Researcher: The target is a pyridoxamine 5'-phosphate oxidase N-terminal domain-containing protein from Myxococcia: MSAFEKLAKARYVNLETYRKNGSAVQTPVWVARDDGDLVVFTNGDSYKVKRLRHNPKLRIAECSVRGALKGPWHQAIAHVVEDESRKQSAIQAIRDKYGWQMTLVDIGARLGGTKKNWAVLAIRLTGDE

The starting minibinder is: QSLVDEIVSMAKRLIRKARENGLNREEAERLVRKFEKEAADKVKRHLRERGESLSEEDLDEVRYFLAFFAKNILKAVLN

Modelled complex:
């Protein structure tokens, strides 16, 4: 099974993104397949989104909900999806994959008291060589 | 009332009670830990009633999210 297929089927992937000074931050996220991309649904105001807008390079690996790695790191690049039609397609792919688990997200959003400002990241694996 | 509404209501009542009664950290932590346990049981029961088979990974995910909620509730109570 390809790296893409393993990552697309994973319950969580760890995204390693980079600050301006080059230091790494690892964040476990949900992931799905959509139209040949790996897609991630996340808070648009998060620092991970800000970091990726500055430096789209990242590493991605399968992990537990707590970030414990279950596989190797892969080099990748991410783009914040701006097209509304493509955003909705990606969000639907996440909903299809995570079914009842979306309830946990809904609880968190209600308890956080913040307005939802969701972003979609489209991730493509780059050459490992 | 949906599961989301139930758990959110439980959390909001806890925060109000804790603030109105001026709970110290230990009292607040005990109350939040009780919420965490009760909410986890509610989520698990609800999913089993809908016919979901809960794997160990599912249970860990539920525990993680509820622990995260509990931490945020405690911050709200103490601030």
């Amino acid at each position: 099974m390809s790296a893409f297929e393993k990552l697309a089927k994973a319950r969580y992937v760890n995204l390693e993104t980079y600050r301006k000074n080059g230091s790494a931050v690892q964040t476990p996220v949900w992931v799905a397949r959509d139209d040949g991309d790996l897609v991630v649904f996340t808070n648009g105001d998060s620092y991970k989104v800000k970091r990726l807008r500055h430096n789209p390079k990242l590493r991605i690996a399968e992990c537990s909900v707590r970030g414990a790695l279950k596989g190797p790191w892969h080099q990748a690049i991410a783009h914040v999806v701006e097209d509304e039609s493509r955003k909705q397609s990606a969000i639907q792919a996440i909903r299809d994959k995570y079914g009842w688990q979306m309830t946990l997200v809904d609880i968190g959003a209600r308890l956080g008291g913040t307005k939802k400002n969701w972003a979609v990241l489209a991730i493509r694996l780059t050459g490992d060589e | 009332q949906s599961l989301v509404d139930e758990i959110v209501s439980m959390a909001k009542r806890l925060i109000r009670k804790a603030r109105e009664n001026g709970l110290n950290r230990e009292e607040a932590e005990r109350l939040v830990r009780k919420f965490e346990k009760e909410a986890a049981d509610k989520v698990k029961r609800h999913l089993r009633e809908r016919g979901e088979s809960l794997s160990e990974e599912d249970l860990d995910e539920v525990r993680y999210f509820l622990a995260f909620f509990a931490k945020n509730i405690l911050k709200a109570v103490l601030n």

Modeller: Every structure and effect on binding here is a computed prediction, not a measurement.

Researcher: In the binder, Leu47 touches target Trp100, Tyr64 target Val65 and Arg66, and Phe65 target Leu104; Ala67 has no steady contact. What does p.Leu47Phe/p.Tyr64Val/p.Phe65Leu/p.Ala67Ser do to predicted affinity?

Modeller: Lowers it sharply. The replacements keep the same partners, and although binder Phe69 trades target Leu111 for Leu104, the contacts offer no clear explanation.

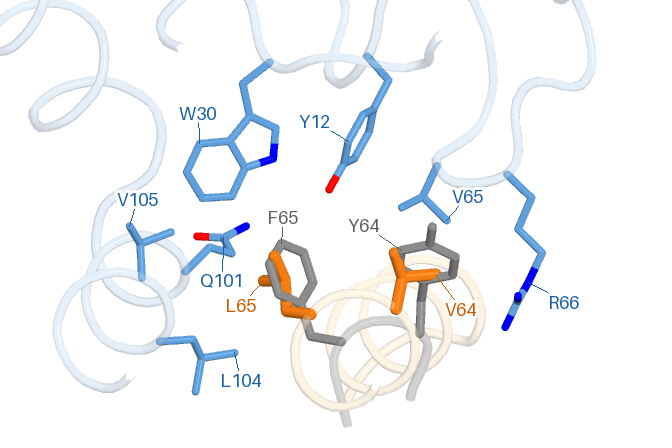
Substitutions p.Phe65Leu/p.Tyr64Val, old side chains gray and new orange, with target Val65, Arg66 and Leu104 in blue. Each close-up shows one of several predicted models, with close polar atoms joined by dashes; the discussion ignores those that don't recur across predictions.

Researcher: Binder loop residue Glu52 rests on target Trp100, and Phe65 on target Leu104. Can I order p.Glu52Val/p.Phe65Leu without worrying about losing binding?

Modeller: No, predicted binding drops. Both contacts survive, but binder Glu61 loses its hydrogen bond and packing with target Gln101, which may contribute.

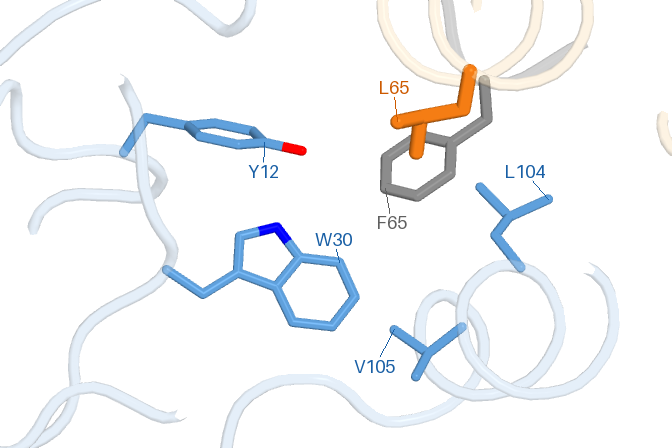
Substitution p.Phe65Leu with target Trp30, Leu104 and Val105.

Researcher: Binder Asp58 and Glu61 form salt bridges with target Arg11, Glu61 also hydrogen-bonds to target Tyr12, Trp30 and Gln101, and Tyr64 meets target Val65 and Arg66. Gain, loss or no change from p.Asp58Asn/p.Glu61Leu/p.Tyr64His?

Modeller: A predicted loss. Asn58 and Leu61 pack against target Trp100, but those salt bridges and hydrogen bonds vanish, and His64 finds no steady partner. This polar patch probably prefers acids.

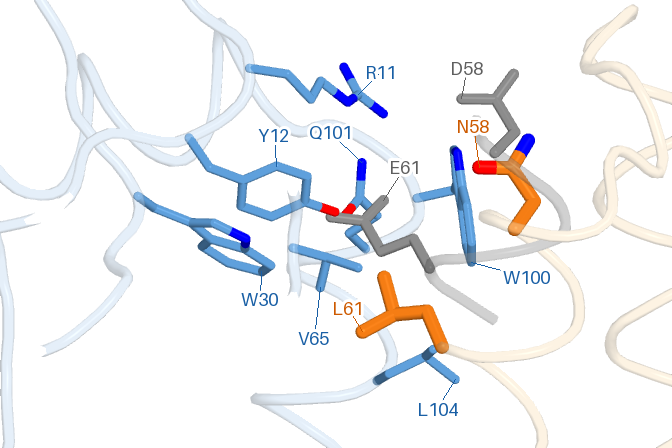
Substitutions p.Glu61Leu/p.Asp58Asn with target Arg11, Trp100 and Gln101.

Researcher: Binder Leu47 touches target Trp100, Tyr64 target Val65 and Arg66, and Asn72 nothing consistently. Would you label p.Leu47Phe/p.Tyr64Val/p.Asn72Gln gain, loss or neutral?

Modeller: A predicted gain, making this the parent sequence. Phe47 and Val64 keep those partners, while Gln72 grazes target Gly108, Leu111 and Gly112. The first trial shared two of these substitutions, so the difference lies in adding Gln72, omitting Leu65 and Ser67, or both.

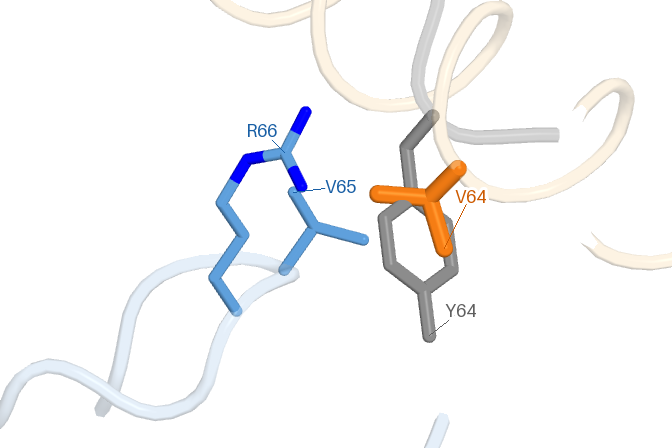
Substitution p.Tyr64Val with target Val65 and Arg66.

Researcher: Binder Phe47 and Asp58 lie against target Trp100, and Asp58 pairs with target Arg11. Would p.Phe47His/p.Asp58Pro count as affinity-maturing?

Modeller: No, it greatly erodes predicted affinity. The binder shifts, His47 hydrogen-bonds to target Thr103, and Pro58 only brushes target Val65 and Gln101. Proline removes a salt bridge and may distort the binder's third helix.

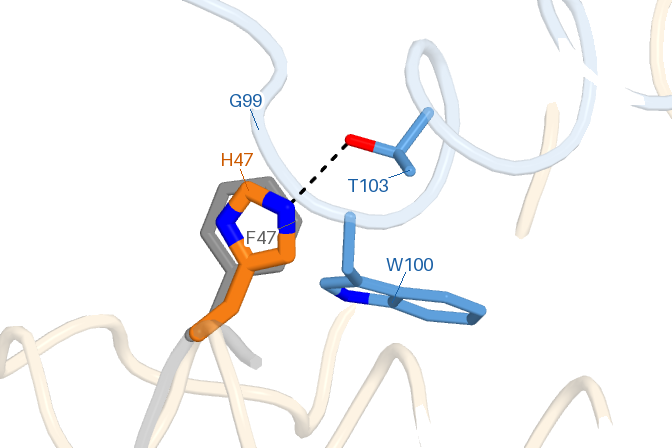
Substitution p.Phe47His with target Trp100 and Thr103, the old binder overlaid on the new pose.

Researcher: Binder Val8 contacts target Ile107, Arg110 and Leu111, and loop residue Leu54 target Trp100. What does p.Val8Leu/p.Leu54His do to modelled affinity?

Modeller: Lowers it greatly. Leu8 keeps only target Ile107, His54 has no lasting contact, and binder Val4 and Ile7 leave Ile107. Poorer hydrophobic packing is a plausible cause.

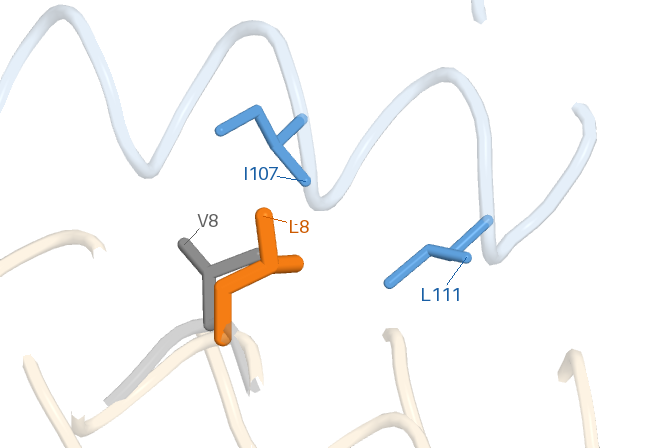
Substitution p.Val8Leu with target Ile107 and Leu111, the old binder overlaid on the new pose.

Researcher: Binder Leu3 currently lacks a steady partner, while Asp5 pairs with target Arg110. Can I order p.Leu3Ser/p.Asp5Phe and expect to keep binding?

Modeller: No, predicted binding falls steeply. Neither replacement engages the target, the salt bridge goes, and binder Val4 and Ile7 lose target Ile107, suggesting a loosened first helix.

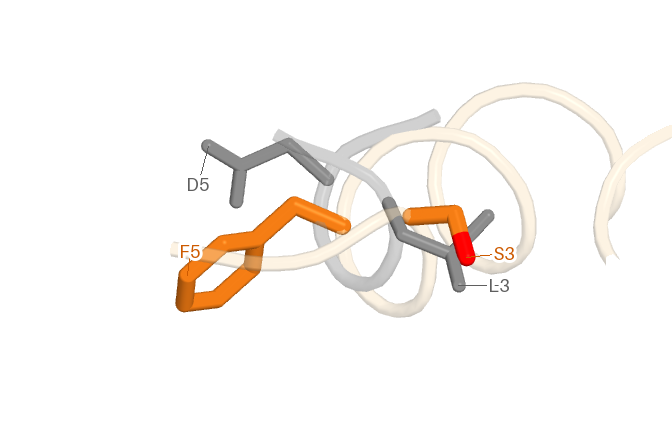
Substitutions p.Asp5Phe/p.Leu3Ser, the old binder overlaid on the new pose, with no target residue close enough to draw.

Researcher: Binder Lys12 has no steady contact, and Phe65 now meets target Trp30 and Leu104. Gain, loss or no change from p.Lys12Leu/p.Phe65Leu?

Modeller: A predicted gain, and both join the parent sequence. Leu12 grazes target Leu111, and Leu65 sits against target Trp100, Gln101 and Leu104. The pose shifts: binder Leu3 and Val4 reach target Trp100, Ile7 reaches target Leu104, and Asp5 loses its salt bridge. Leu65 appeared in two earlier losses, so any benefit from it probably depends on context.

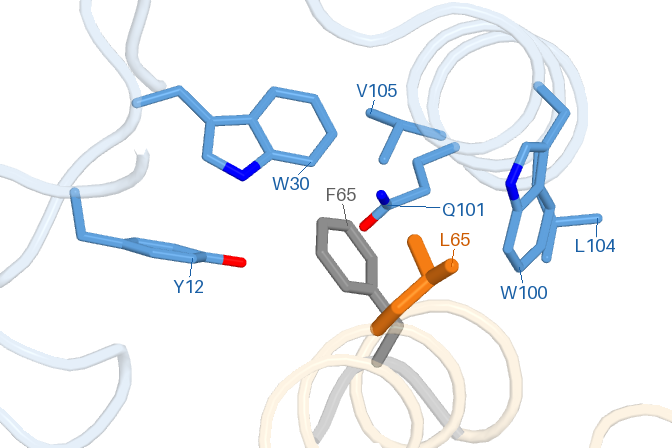
Substitution p.Phe65Leu with target Trp100, Gln101 and Leu104.

Researcher: With those two leucines so placed, is p.Leu12Ala/p.Leu65Arg a gain, a loss or neutral?

Modeller: A large predicted loss. Ala12 has no steady partner, Arg65 lies against target Trp30 and Leu104, and the binder shifts, surrendering its new first-helix contacts. A charge may be poorly suited to this hydrophobic surface.

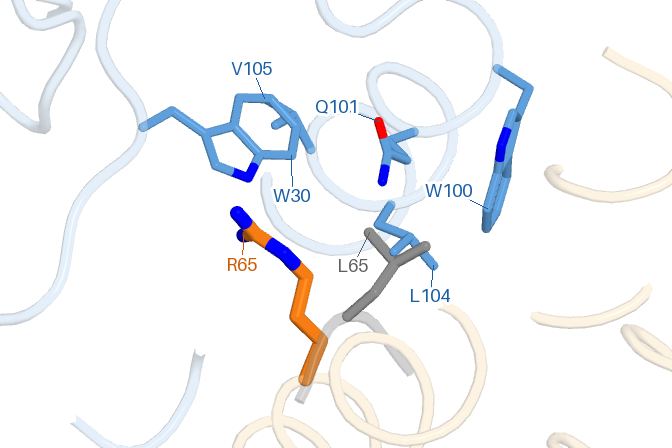
Substitution p.Leu65Arg with target Trp30 and Leu104.

Researcher: Binder Gln1 brushes target Trp100, Asp60 pairs with target Arg66, and Phe68 covers target Val105. Gln72 meets target Gly108 and Ala109 and hydrogen-bonds to Thr114. Would p.Gln1Ser/p.Asp60Glu/p.Phe68His/p.Gln72His mature affinity?

Modeller: No, predicted affinity erodes badly. Glu60 keeps the salt bridge, but Ser1 and His68 disengage, and His72 only skims target Leu111 and Gly112. The lost packing and hydrogen bond may both matter.

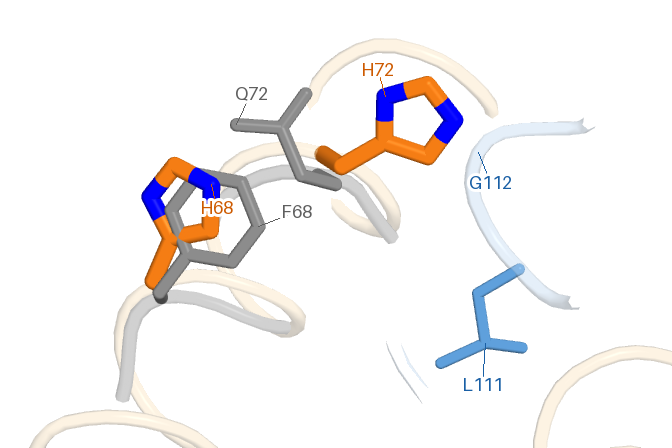
Substitutions p.Gln72His/p.Phe68His with target Leu111 and Gly112, the old binder overlaid on the new pose.

Researcher: Binder Ile7 touches target Leu104, Val64 touches target Val65, and Asp60 and Glu61 pair with target Arg66 and Arg11, respectively. What does p.Ile7Val/p.Asp60Glu/p.Glu61Gln/p.Val64Ile do to computed affinity?

Modeller: Lowers it sharply. The binder cannot be placed reliably, so there are no contacts to interpret. Neutralizing Glu61 is one suspect among four substitutions.

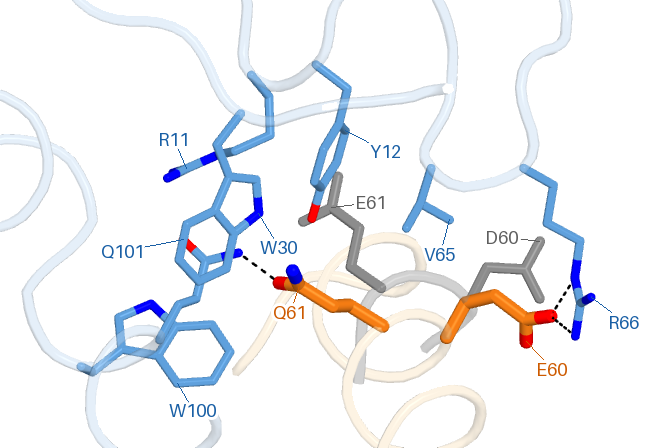
Substitutions p.Glu61Gln/p.Asp60Glu with target Arg11 and Arg66.

Researcher: Binder Gln1 brushes target Trp100 and Val43 packs against it, Ala70 has no steady partner, and Lys75 meets target Gly112. Can I order p.Gln1Ala/p.Val43Thr/p.Ala70Gly/p.Lys75Leu without losing binding?

Modeller: Yes, binding is predicted to improve, and all four enter the parent sequence. Ala1 and Gly70 make no steady contact, Thr43 grazes target Trp100, and Leu75 skims target Gly112 and Thr114. Such faint contacts leave the gain unexplained.

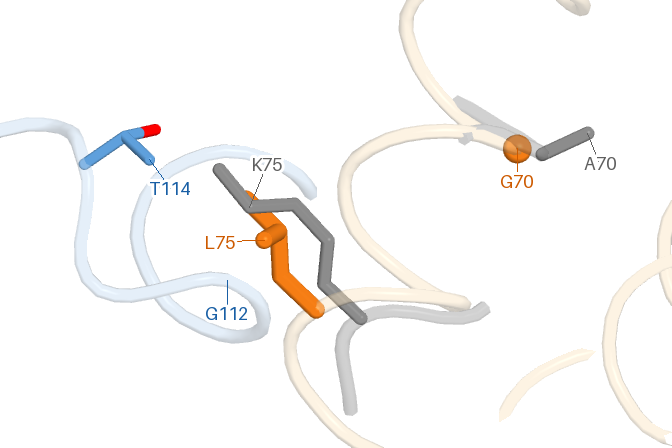
Substitutions p.Lys75Leu/p.Ala70Gly with target Gly112 and Thr114.

Researcher: Binder Asp60 pairs with target Arg66, and Phe69 nestles among target Leu104, Ile107, Gly108 and Leu111. Gain, loss or no change from p.Asp60His/p.Phe69Trp?

Modeller: A large predicted loss, with no dependable binding arrangement. Histidine removes the negative charge, and tryptophan may be too bulky against the target helix, but neither effect is isolated.

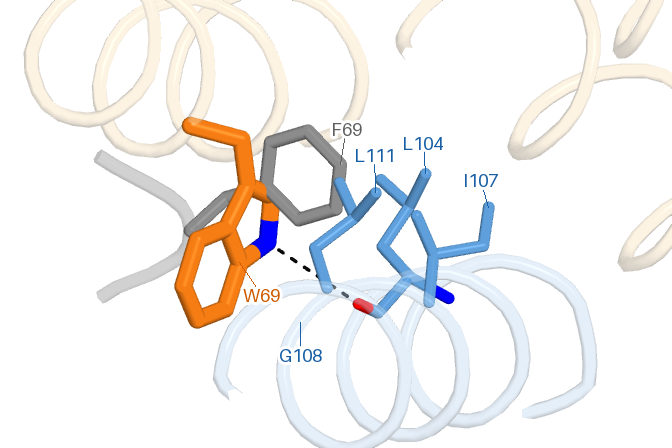
Substitution p.Phe69Trp with target Leu104, Ile107, Gly108 and Leu111.

Researcher: Binder Glu61 pairs with target Arg11 and touches Tyr12 and Val65, while Phe69 occupies that same helical patch. How would you label p.Glu61Met/p.Phe69Glu?

Modeller: A large predicted loss. In a shifted pose, Met61 packs among target Tyr12, Trp30 and Trp100 without the salt bridge, and Glu69 scarcely reaches the helix. Both sites probably receive mismatched chemistry.

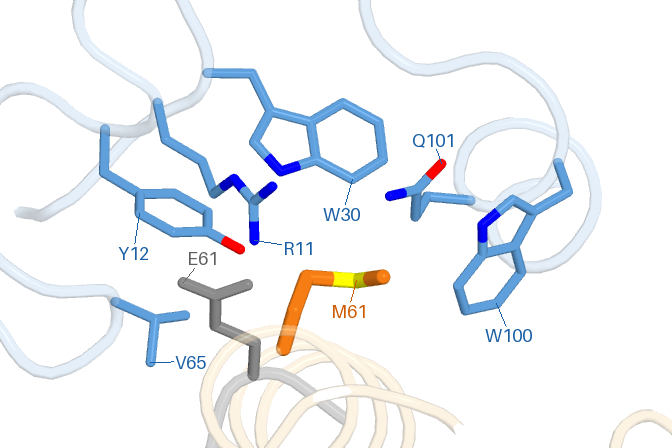
Substitution p.Glu61Met with target Arg11, Tyr12 and Trp30.

Researcher: Binder Phe47 touches target Trp100, while Glu57 and Asp58 pair with target Lys70 and Arg11, respectively. Is p.Phe47Trp/p.Glu57Gln/p.Asp58Ile affinity-maturing?

Modeller: No, predicted affinity falls heavily, and the binder's placement becomes uncertain. Removing two acids that faced basic residues is a plausible cause, though the larger ring could contribute.

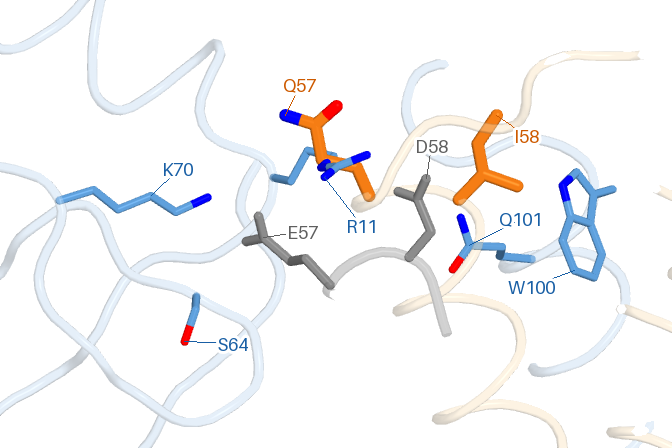
Substitutions p.Glu57Gln/p.Asp58Ile with target Arg11 and Lys70, the variant overlaid on the earlier pose.

Researcher: Binder Glu61 pairs with target Arg11, and Val64 touches target Val65. What does p.Glu61Asn/p.Val64Ile do to predicted affinity?

Modeller: Lowers it. Ile64 keeps its partner, and Asn61 touches target Arg11, Tyr12 and Val65 but cannot form a salt bridge. That again suggests the charge matters.

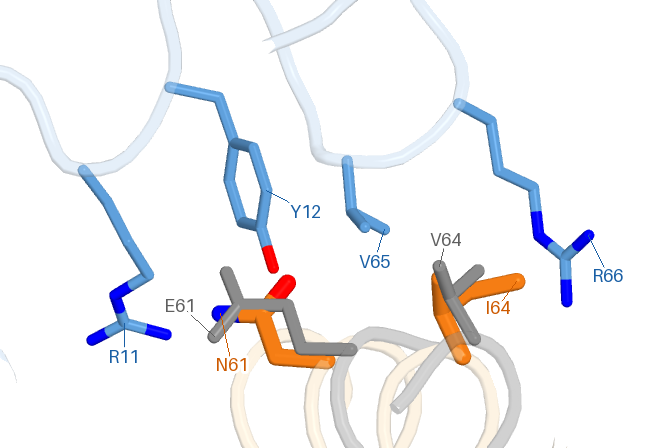
Substitutions p.Glu61Asn/p.Val64Ile with target Arg11, Tyr12 and Val65.

Researcher: Binder Arg19 has no steady contact; Gln72 meets target Gly108 and Ala109 and hydrogen-bonds to Thr114. Can I order p.Arg19Lys/p.Gln72Asn without sacrificing binding?

Modeller: Yes, predicted binding holds about steady. Lys19 remains unengaged, and Asn72 retains target Gly108 and the hydrogen bond, so the shorter amide seems sufficient.

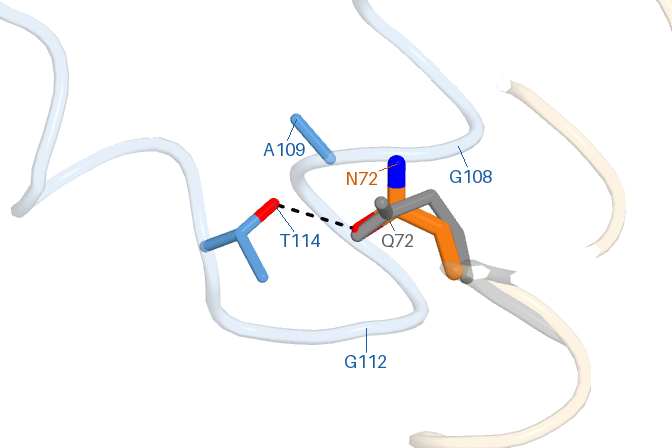
Substitution p.Gln72Asn with target Gly108 and Thr114.

Researcher: Binder Val64 touches target Val65, and binder Leu65 meets target Trp100, Gln101 and Leu104. Gain, loss or no change from p.Val64Trp/p.Leu65Ile?

Modeller: A predicted loss. Both replacements reach target Trp30, but Ile65 lacks the Trp100 contact. Side-chain shape may matter more here than added hydrophobic surface.

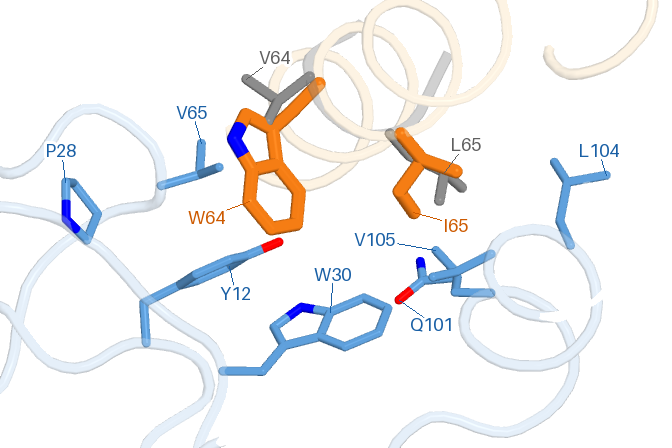
Substitutions p.Leu65Ile/p.Val64Trp with target Trp30, Val65 and Leu104.

Researcher: Binder Ile7 contacts target Leu104, and Phe68 target Val105; Leu12 grazes target Leu111, and Leu75 target Gly112 and Thr114. Is p.Ile7Val/p.Leu12Lys/p.Phe68Leu/p.Leu75Lys a gain, a loss or neutral?

Modeller: A large predicted loss. The pose shifts, Val7 moves to target Ile107, and the other replacements lose contact. Binder Leu3, Val4 and Leu65 leave target Trp100, suggesting that some of the replaced residues help hold that arrangement.

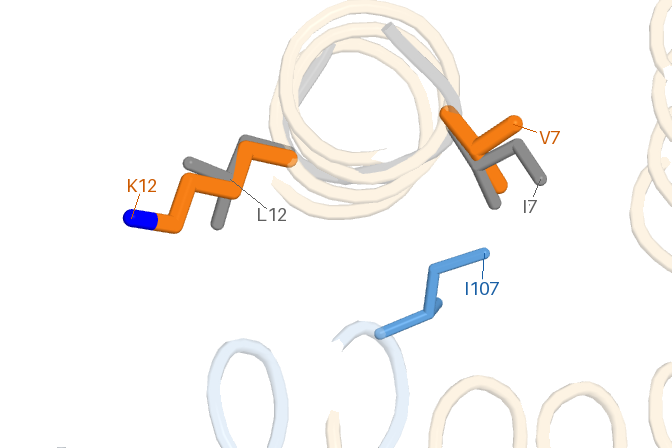
Substitutions p.Ile7Val/p.Leu12Lys with target Ile107, the old binder overlaid on the new pose.

Researcher: Which design comes out best overall?

Modeller: The one carrying p.Gln1Ala/p.Lys12Leu/p.Val43Thr/p.Leu47Phe/p.Tyr64Val/p.Phe65Leu/p.Ala70Gly/p.Asn72Gln/p.Lys75Leu. It has a confidently modelled interface and is predicted to bind far better than the start: ASLVDEIVSMALRLIRKARENGLNREEAERLVRKFEKEAADKTKRHFRERGESLSEEDLDEVRVLLAFFGKQILLAVLN

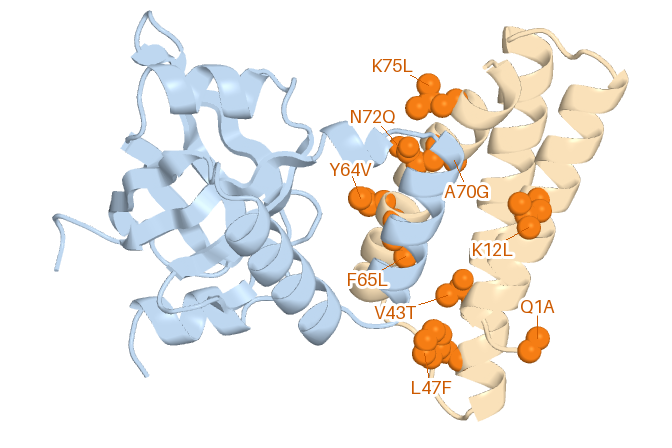
The final complex, target pale blue and binder pale orange, with side chains that differ from the start as orange spheres.

Researcher: What does this target want from a binder?

Modeller: The predictions favor a third helix that begins with acids: Glu57 for target Lys70, Asp60 for target Arg66, and Asp58 and Glu61 for target Arg11. Hydrophobic side chains follow, with Val64 on target Val65, Leu65 on target Trp100 and Leu104, and Phe68 and Phe69 along the target helix from Leu104 to Leu111. An amide at binder position 72 reaches target Thr114. From the other helices, binder Leu3, Val4 and Phe47 gather around target Trp100, while Ile7 and Val8 cover target Leu104 and Ile107.

They disfavor removing the acids, particularly Glu61, putting charges at binder positions 65 or 69, replacing Phe68, or introducing tryptophan at 47, 64 or 69. Every trial combines substitutions, so these preferences for individual positions remain inferences.